The target is dUTP diphosphatase, with the sequence: MHLKLKPENESVKSLYENHNSYHEGDSGLDLFTTNDIVIPPKCLSFKIDLQLACEAFVDKSKQGNISYYLYPRSSMGAKTPLRLSNSVGIIDASYRGNLIGIVDNLSDEEYSIPVRTRLFQLCSPNLEPITFQIVNSLSETSRGSGGLGSTG

The starting design is a 94-residue minibinder: GKKDLENKKLKKPAKKLLMIMQQEAQRILNKAEKRLAKGDMSPDEIEKVKIKLRRILNKAYEIIRRMYQNGVSSKEITELLRLFREFRKFIRSN

Computed backbone of the complex, before any changes:
Amino acid sequence: MHLKLKPENESVKSLYENHNSYHEGDSGLDLFTTNDIVIPPKCLSFKIDLQLACEAFVDKSKQGNISYYLYPRSSMGAKTPLRLSNSVGIIDASYRGNLIGIVDNLSDEEYSIPVRTRLFQLCSPNLEPITFQIVNSLSETSRGSGGLGSTG
Amino acid sequence: GKKDLENKKLKKPAKKLLMIMQQEAQRILNKAEKRLAKGDMSPDEIEKVKIKLRRILNKAYEIIRRMYQNGVSSKEITELLRLFREFRKFIRSN
């Protein structure tokens, strides 16, 4: 899968220009938190704006968009009280909004997340290796950047 | 939209209450820290302070969770939680 990544600002752009977590043969692209976050105890459906919009293609030829997944990283489940609220995020091929990680804090304590923390990863439908490029704009769609649950 | 206007109306009274609670917790903490610096607190007295601060903190968490459920931003929730960080630190350290 080939991704166009549109960071919201220069600070977020720098996180991905220096992205050294991807290894050859990996099926996931790790995503970064963009600020320090504190989540209340027992808070459900807490939205983390990743300040990054994406467009996915089958390959580097960029012929047609595909849908893809937002997954938790294994370390989020193993080392934190956080769980992905929706089990898996389905990102529609036409979605152009910022990616949102939605988490439950299962602890009776608040949980602090430093900036540049890797909680989430993007995966292709068939777990093929991921390539990416950083861009200033994405292709327009009829859906626009309406986000999660844009009914109205 | 409309949700942002409702957030402003609900947020202002809740934020005022949180600031009052923070000021009360700060008075309790400052008094305890002065006594600790003099070695003038028994373990039982320290535990009583921890109980008072934990009660304020738990009430603040309940208000903050309700503010989030009513559409206050995750960024603002993070900032509100930081107002109570010192009290949590005292409870965990003592």

The site centers on target residues Asp36 to Lys47, where short strands and a loop expose backbone groups and the nonpolar surfaces of Val38, Pro40, Pro41 and Phe46. Beside them lie Ser112 and an acidic pair, Glu109 and Glu110. The binder meets this surface with its second helix, which carries Arg54, Tyr61, Arg65 and Tyr68, and its third, which carries Ser74, Ile77, Thr78, Leu81, Arg82 and Arg88.

Every structure and outcome here is computed, and none is measured. Each round mutates the template, the best design so far, and is judged against it. Mutated residues always belong to the binder.

Round 1 puts tyrosine in place of Ile77 and histidine in place of Arg82, and is predicted to destabilize the complex severely. Ile77 rests on the target's Pro40 and Phe46, while Arg82 forms a salt bridge with its Asp36. The variant cannot be placed reliably on the target. A large ring may crowd the space that isoleucine fills, but the two mutations cannot be judged separately.

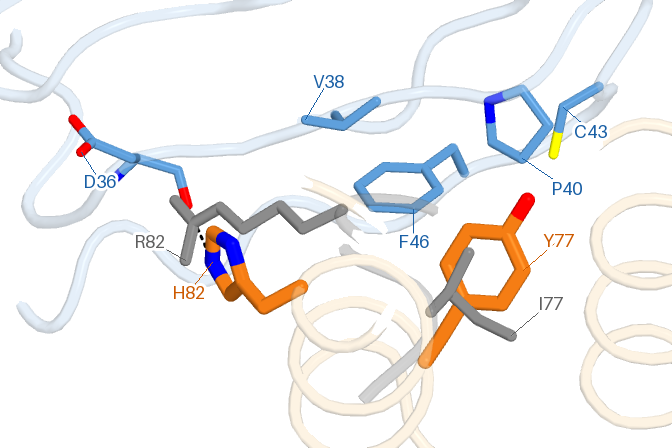
Tyrosine at 77 and histidine at 82 near Asp36, Pro40 and Phe46, with old side chains gray, new ones orange and target residues blue. In every panel, a dashed line is a polar contact in that particular model; the text counts only contacts that most of the models share.

Round 2, with tryptophan in place of Tyr68 and asparagine in place of Arg88, ranks far worse. Tyr68 lies against the target's Cys43, Ser45 and Phe46 and hydrogen bonds to the backbone of Ser45 and Lys47. Arg88 pairs with the target's Glu109 and Glu110. No dependable binding mode emerges. Tryptophan is bulkier and lacks the hydroxyl, and asparagine is short and uncharged, so either could contribute.

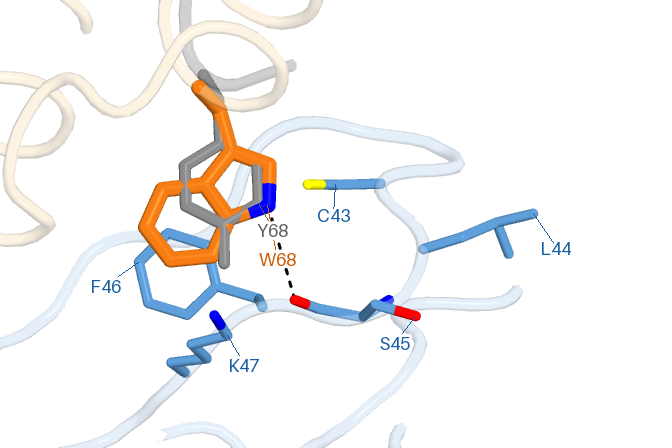
Tryptophan at 68 beside target residues Cys43 to Lys47.

Round 3 tries serine in place of Thr78, which is predicted to be beneficial. Serine keeps the hydrogen bond to the target's Val38 backbone and still touches that residue, giving up only the contact with Ile37. The binder's Arg82 now also leans on Val38. Dropping threonine's methyl group may let the helix settle more comfortably against the strand. This design becomes the template.

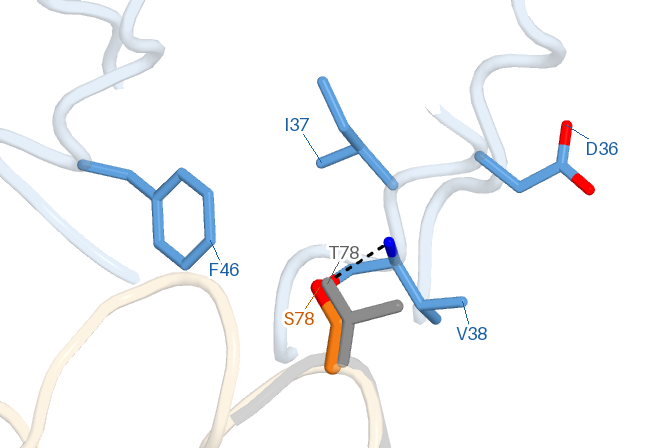
Serine at 78 beside the target's Ile37 and Val38.

In round 4, proline in place of Ser78 is predicted to be strongly deleterious. Proline still touches the target's Val38 but cannot donate a hydrogen bond to its backbone. Although Leu81 gains a contact with the target's Glu110, Tyr61 loses its hold on that residue and Arg54 loses its salt bridge to Glu109. Proline tends to distort helices, which could explain these distant effects.

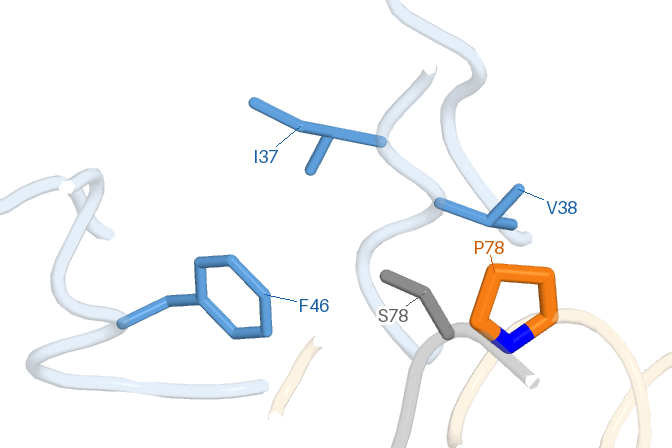
Proline at 78 near the target's Ile37, Val38 and Phe46.

Round 5 combines glutamate in place of Asp4, asparagine in place of Ser78, lysine in place of Arg85 and serine in place of Arg88. The result is expected to be a much weaker binder, and its position on the target is uncertain. Asp4 has no lasting target contact, but Ser78 bonds to the target's Val38, Arg85 to Ser112 and Arg88 to Glu109. With so much disturbed together, no single cause stands out.

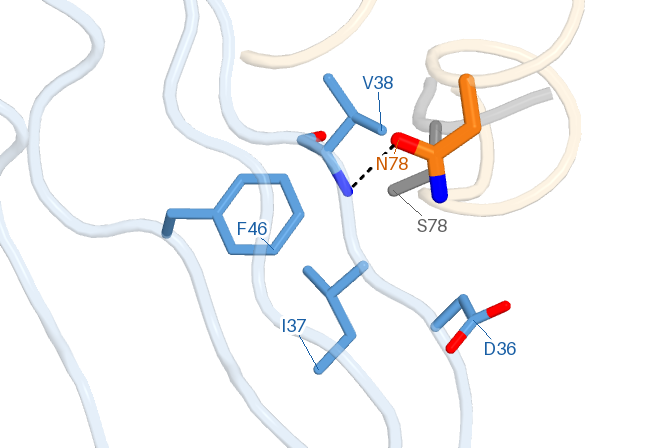
Asparagine at 78 beside target residues Asp36 to Val38.

Round 6 places proline in place of Ile64 and is predicted to be very harmful. Ile64 only grazes the target's Pro40, yet the variant has no credible docked structure. The likely problem is the backbone: proline removes a helical hydrogen bond in the segment that presents Tyr61, Arg65 and Tyr68.

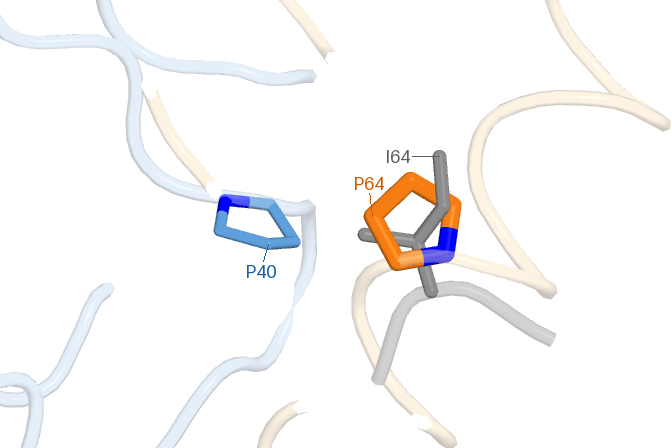
Proline at 64 near the target's Pro40.

Valine in place of Tyr61, in round 7, ranks far worse. Tyrosine lies against the target's Pro41 and Glu110 and hydrogen bonds to the latter, whereas the valine variant finds no convincing fit. Flat rings stack well on proline, and a short, branched side chain probably cannot supply that surface.

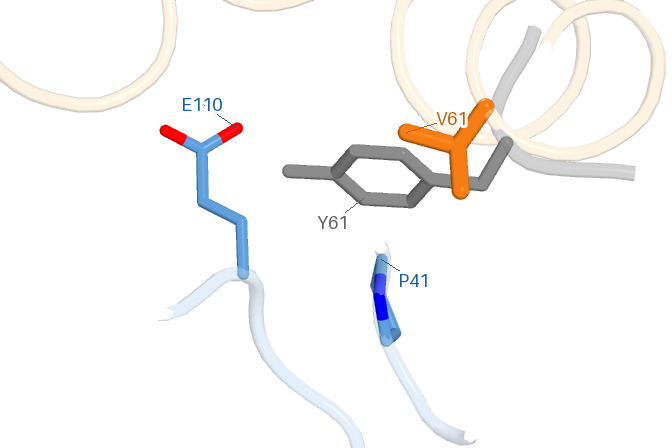
Valine at 61 with the target's Pro41 and Glu110.

Round 8 introduces phenylalanine in place of Ser74, which is predicted to destabilize the complex greatly. Serine sits against the target's Phe46 and hydrogen bonds to the Lys47 backbone. No reliable complex is obtained with phenylalanine, which cannot make that bond and is probably too large for so close an approach.

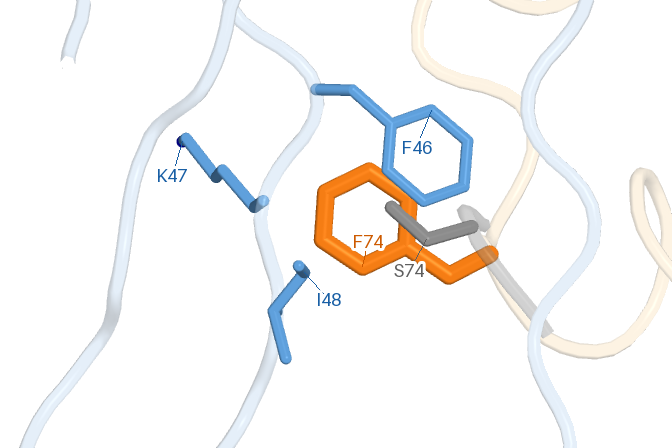
Phenylalanine at 74, with the variant overlaid on the template's pose, near the target's Phe46, Lys47 and Ile48.

Round 9 has histidine in place of Tyr61 and tyrosine in place of Arg82, and is predicted to be deleterious. Histidine preserves the contacts with the target's Pro41 and Glu110, hydrogen bond included, which suggests that a ring suits this spot. Tyr82 gives up arginine's contact with the target's Val38 and its bond to the Asp36 backbone, while Leu81 picks up Glu110. The visible losses are at 82, though the smaller ring at 61 may also cost something.

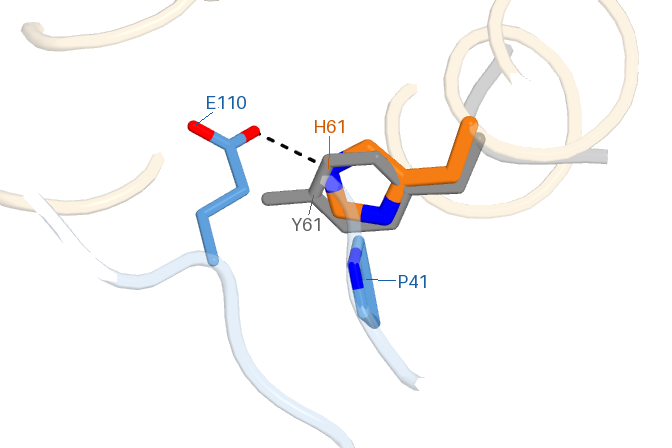
Histidine at 61 with the target's Pro41 and Glu110.

With histidine in place of Tyr68 and glutamine in place of Lys75, round 10 is expected to give a weaker binder. Histidine touches the target's Phe46 and Lys47 and keeps the Lys47 backbone bond, but no longer reaches Cys43 or Ser45. Gln75 merely brushes the target's Asn35. Elsewhere, Arg65 moves onto Cys43 and Arg82 leaves Val38. The shorter ring plausibly covers too little of the target loop.

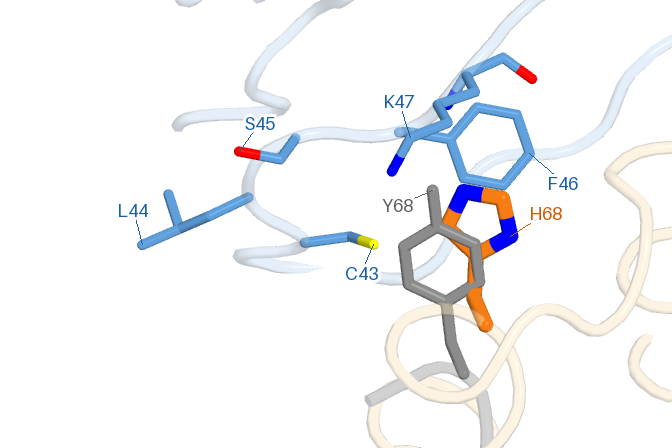
Histidine at 68 beside target residues Cys43 to Lys47.

Round 11 brings alanine in place of Arg54, aspartate in place of both Tyr61 and Tyr68, and glutamine in place of Arg88. It ranks far worse, with no trustworthy placement. The mutations remove the rings covering the target's Pro41 and Phe46, along with the salt bridges to Glu109. They also put negative charge near Glu110, so repulsion may compound the lost packing.

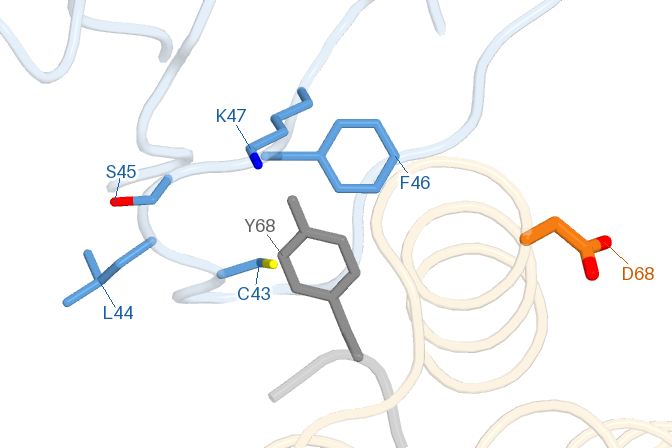
Aspartate at 68, with the variant overlaid on the template's pose, beside target residues Cys43 to Lys47.

Round 12 uses lysine in place of each of Glu6, Leu83 and Arg85, plus serine in place of Arg88, and is predicted to be harmful. Positions 6 and 83 stay clear of the target. Lys85 loses the bond to the target's Ser112 and only skims Glu110, while Ser88 trades the Glu109 salt bridge for a hydrogen bond to Glu110. Arg82 also slips off Val38. Round 5 shares the mutations at 85 and 88 and fares worse, which casts some suspicion on its asparagine at 78.

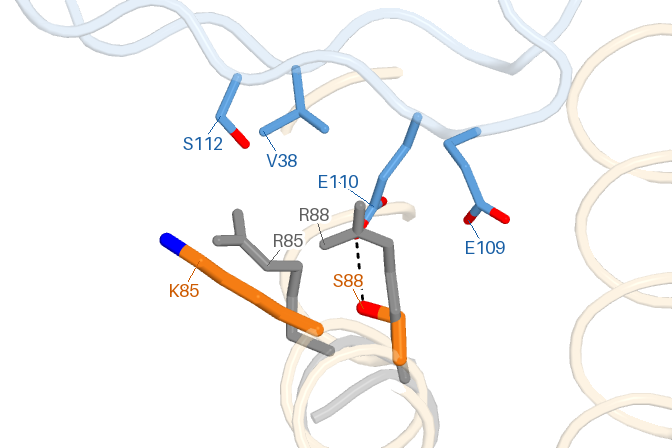
Serine at 88 and lysine at 85 near the target's Glu109, Glu110 and Ser112.

Round 13 pairs arginine in place of Glu6 with threonine in place of Leu81, and is predicted to stabilize the complex. Position 6 remains outside the interface. Threonine keeps leucine's contacts with the target's Val38 and Pro40 and exchanges Ile39 for Glu110. Ile64 now packs on Pro40, Arg85 meets Glu110 and Arg92 forms a salt bridge with Glu109, while Arg54 loses its bridge and Ser78 its packing on Val38. A smaller residue at 81 may let the helices reseat, though the charge reversal at 6 could also help. Both mutations enter the template.

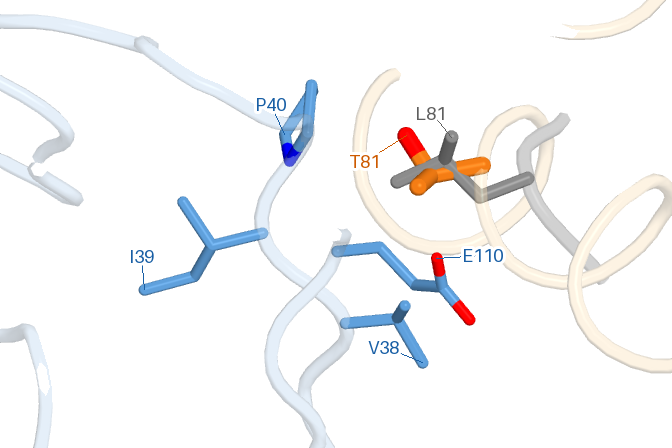
Threonine at 81 among the target's Val38, Ile39, Pro40 and Glu110.

In round 14, alanine in place of Phe87 ranks worse. Neither residue makes steady contact with the target, yet Arg85 lets go of the target's Glu110 and Ser112, and Arg92 loses Glu109, which Arg54 regains. Phe87 may support the binder's own fold and so help position these neighboring arginines.

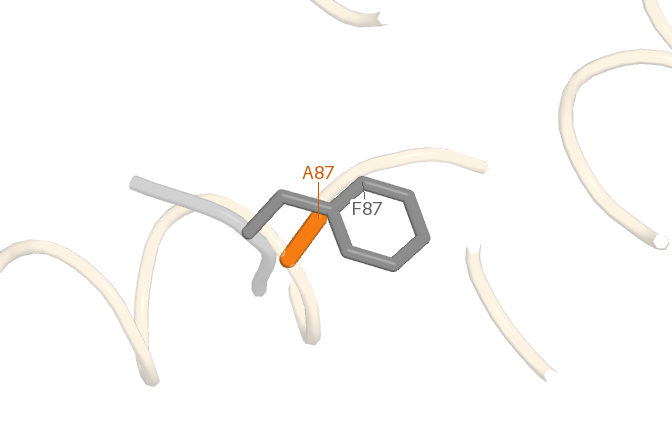
Alanine at 87, with no target residue close enough to be drawn.

Round 15 tests lysine in place of Arg85, which is predicted to be neutral. Lysine retains the positive charge and the hydrogen bond to the target's Ser112, although the packing against Glu110 goes. That loss seems affordable here, where Tyr61 and Arg88 also engage Glu110. The template keeps arginine.

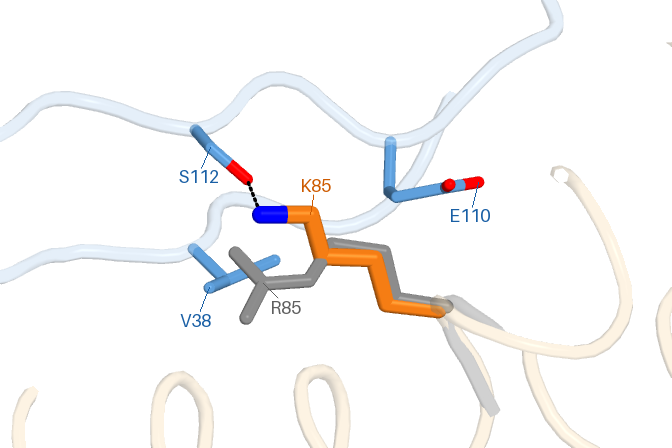
Lysine at 85 near the target's Val38, Glu110 and Ser112.

Round 16 makes valine in place of Ile20, phenylalanine in place of Tyr61, and alanine in place of both Arg82 and Arg88. This variant is expected to be a stronger binder. Position 20 is away from the interface. Phe61 stays on the target's Pro41 but releases Glu110, and Ala82 still touches Val38. Ala88 gives up its salt bridges, while Arg92 now pairs with Glu110 as well as Glu109. The tyrosine hydroxyl and the two replaced arginines thus appear dispensable in this setting, though the gain cannot be assigned to any one mutation. All four join the template.

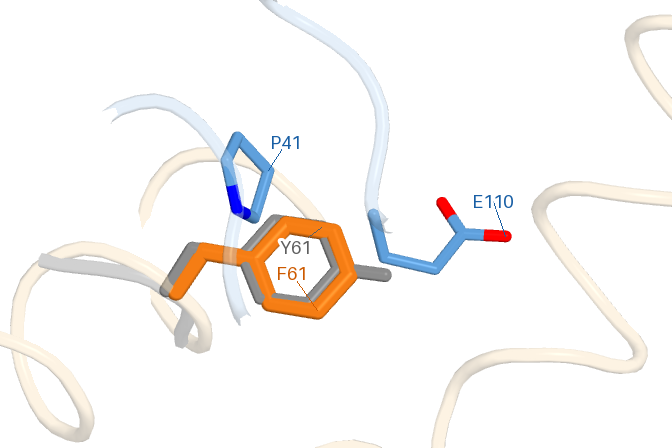
Phenylalanine at 61 with the target's Pro41 and Glu110.

Round 17 returns to lysine in place of Arg85, now predicted to be highly deleterious. Arginine's contacts with the target's Glu110 and Ser112 vanish, lysine finds no steady partner, and the binder shifts on the target. The contrast with round 15 suggests that Arg85 matters more once Tyr61 and Arg88 no longer hold Glu110. Even a conservative mutation depends on its surroundings.

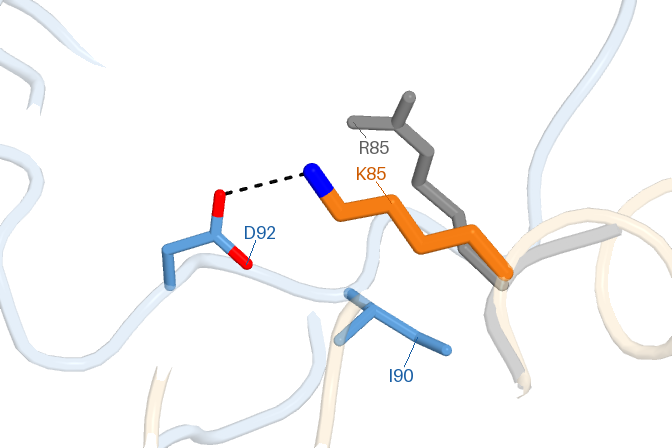
Lysine at 85, with the old binder overlaid on the new pose, and the target's Ile90 and Asp92.

The best design overall comes from round 16. It ranks far better than the start, has a confidently predicted interface, and carries the mutations Arg6, Val20, Phe61, Ser78, Thr81, Ala82 and Ala88: GKKDLRNKKLKKPAKKLLMVMQQEAQRILNKAEKRLAKGDMSPDEIEKVKIKLRRILNKAFEIIRRMYQNGVSSKEISELTALFREFAKFIRSN

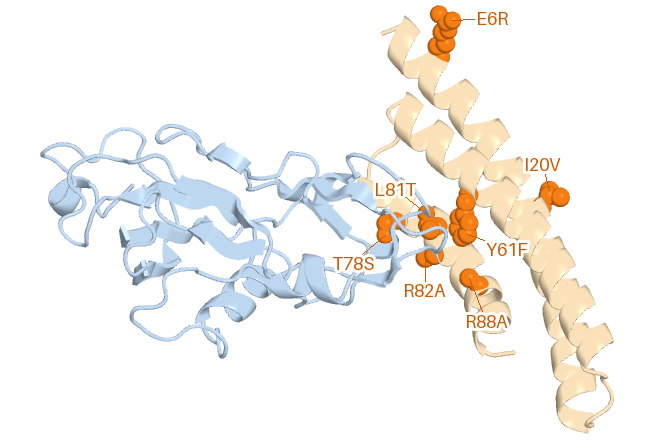
The final complex, with the target pale blue, the binder pale orange and side chains that differ from the start as orange spheres.

For this target, the predictions favor close cover of the nonpolar patch, secured by hydrogen bonds to exposed backbone. Binder position 61 wants an aromatic ring on the target's Pro41, with Arg65 bonding to that residue's backbone. Position 68 does best with tyrosine, spanning Cys43 to Lys47, while Ile64 covers Pro40 and Ile77 covers Pro40 and Phe46. Small hydroxyl side chains suit 74 and 78, where serines bond to the backbone of Lys47 and Val38. Compact residues at 81 and 82 fit against Val38. At the acidic edge, the favored arrangement is Arg85 on Glu110 and Ser112 and Arg92 on both glutamates, with Phe87 retained as probable internal support.

The predictions argue against proline in the contact helices, bulk at 74, valine at 61, and lysine at 85 once neighboring contacts to Glu110 are gone. Larger rings at 68, 77 or 82 and aspartates at 61 and 68 also look unfavorable, although they appear only alongside other mutations.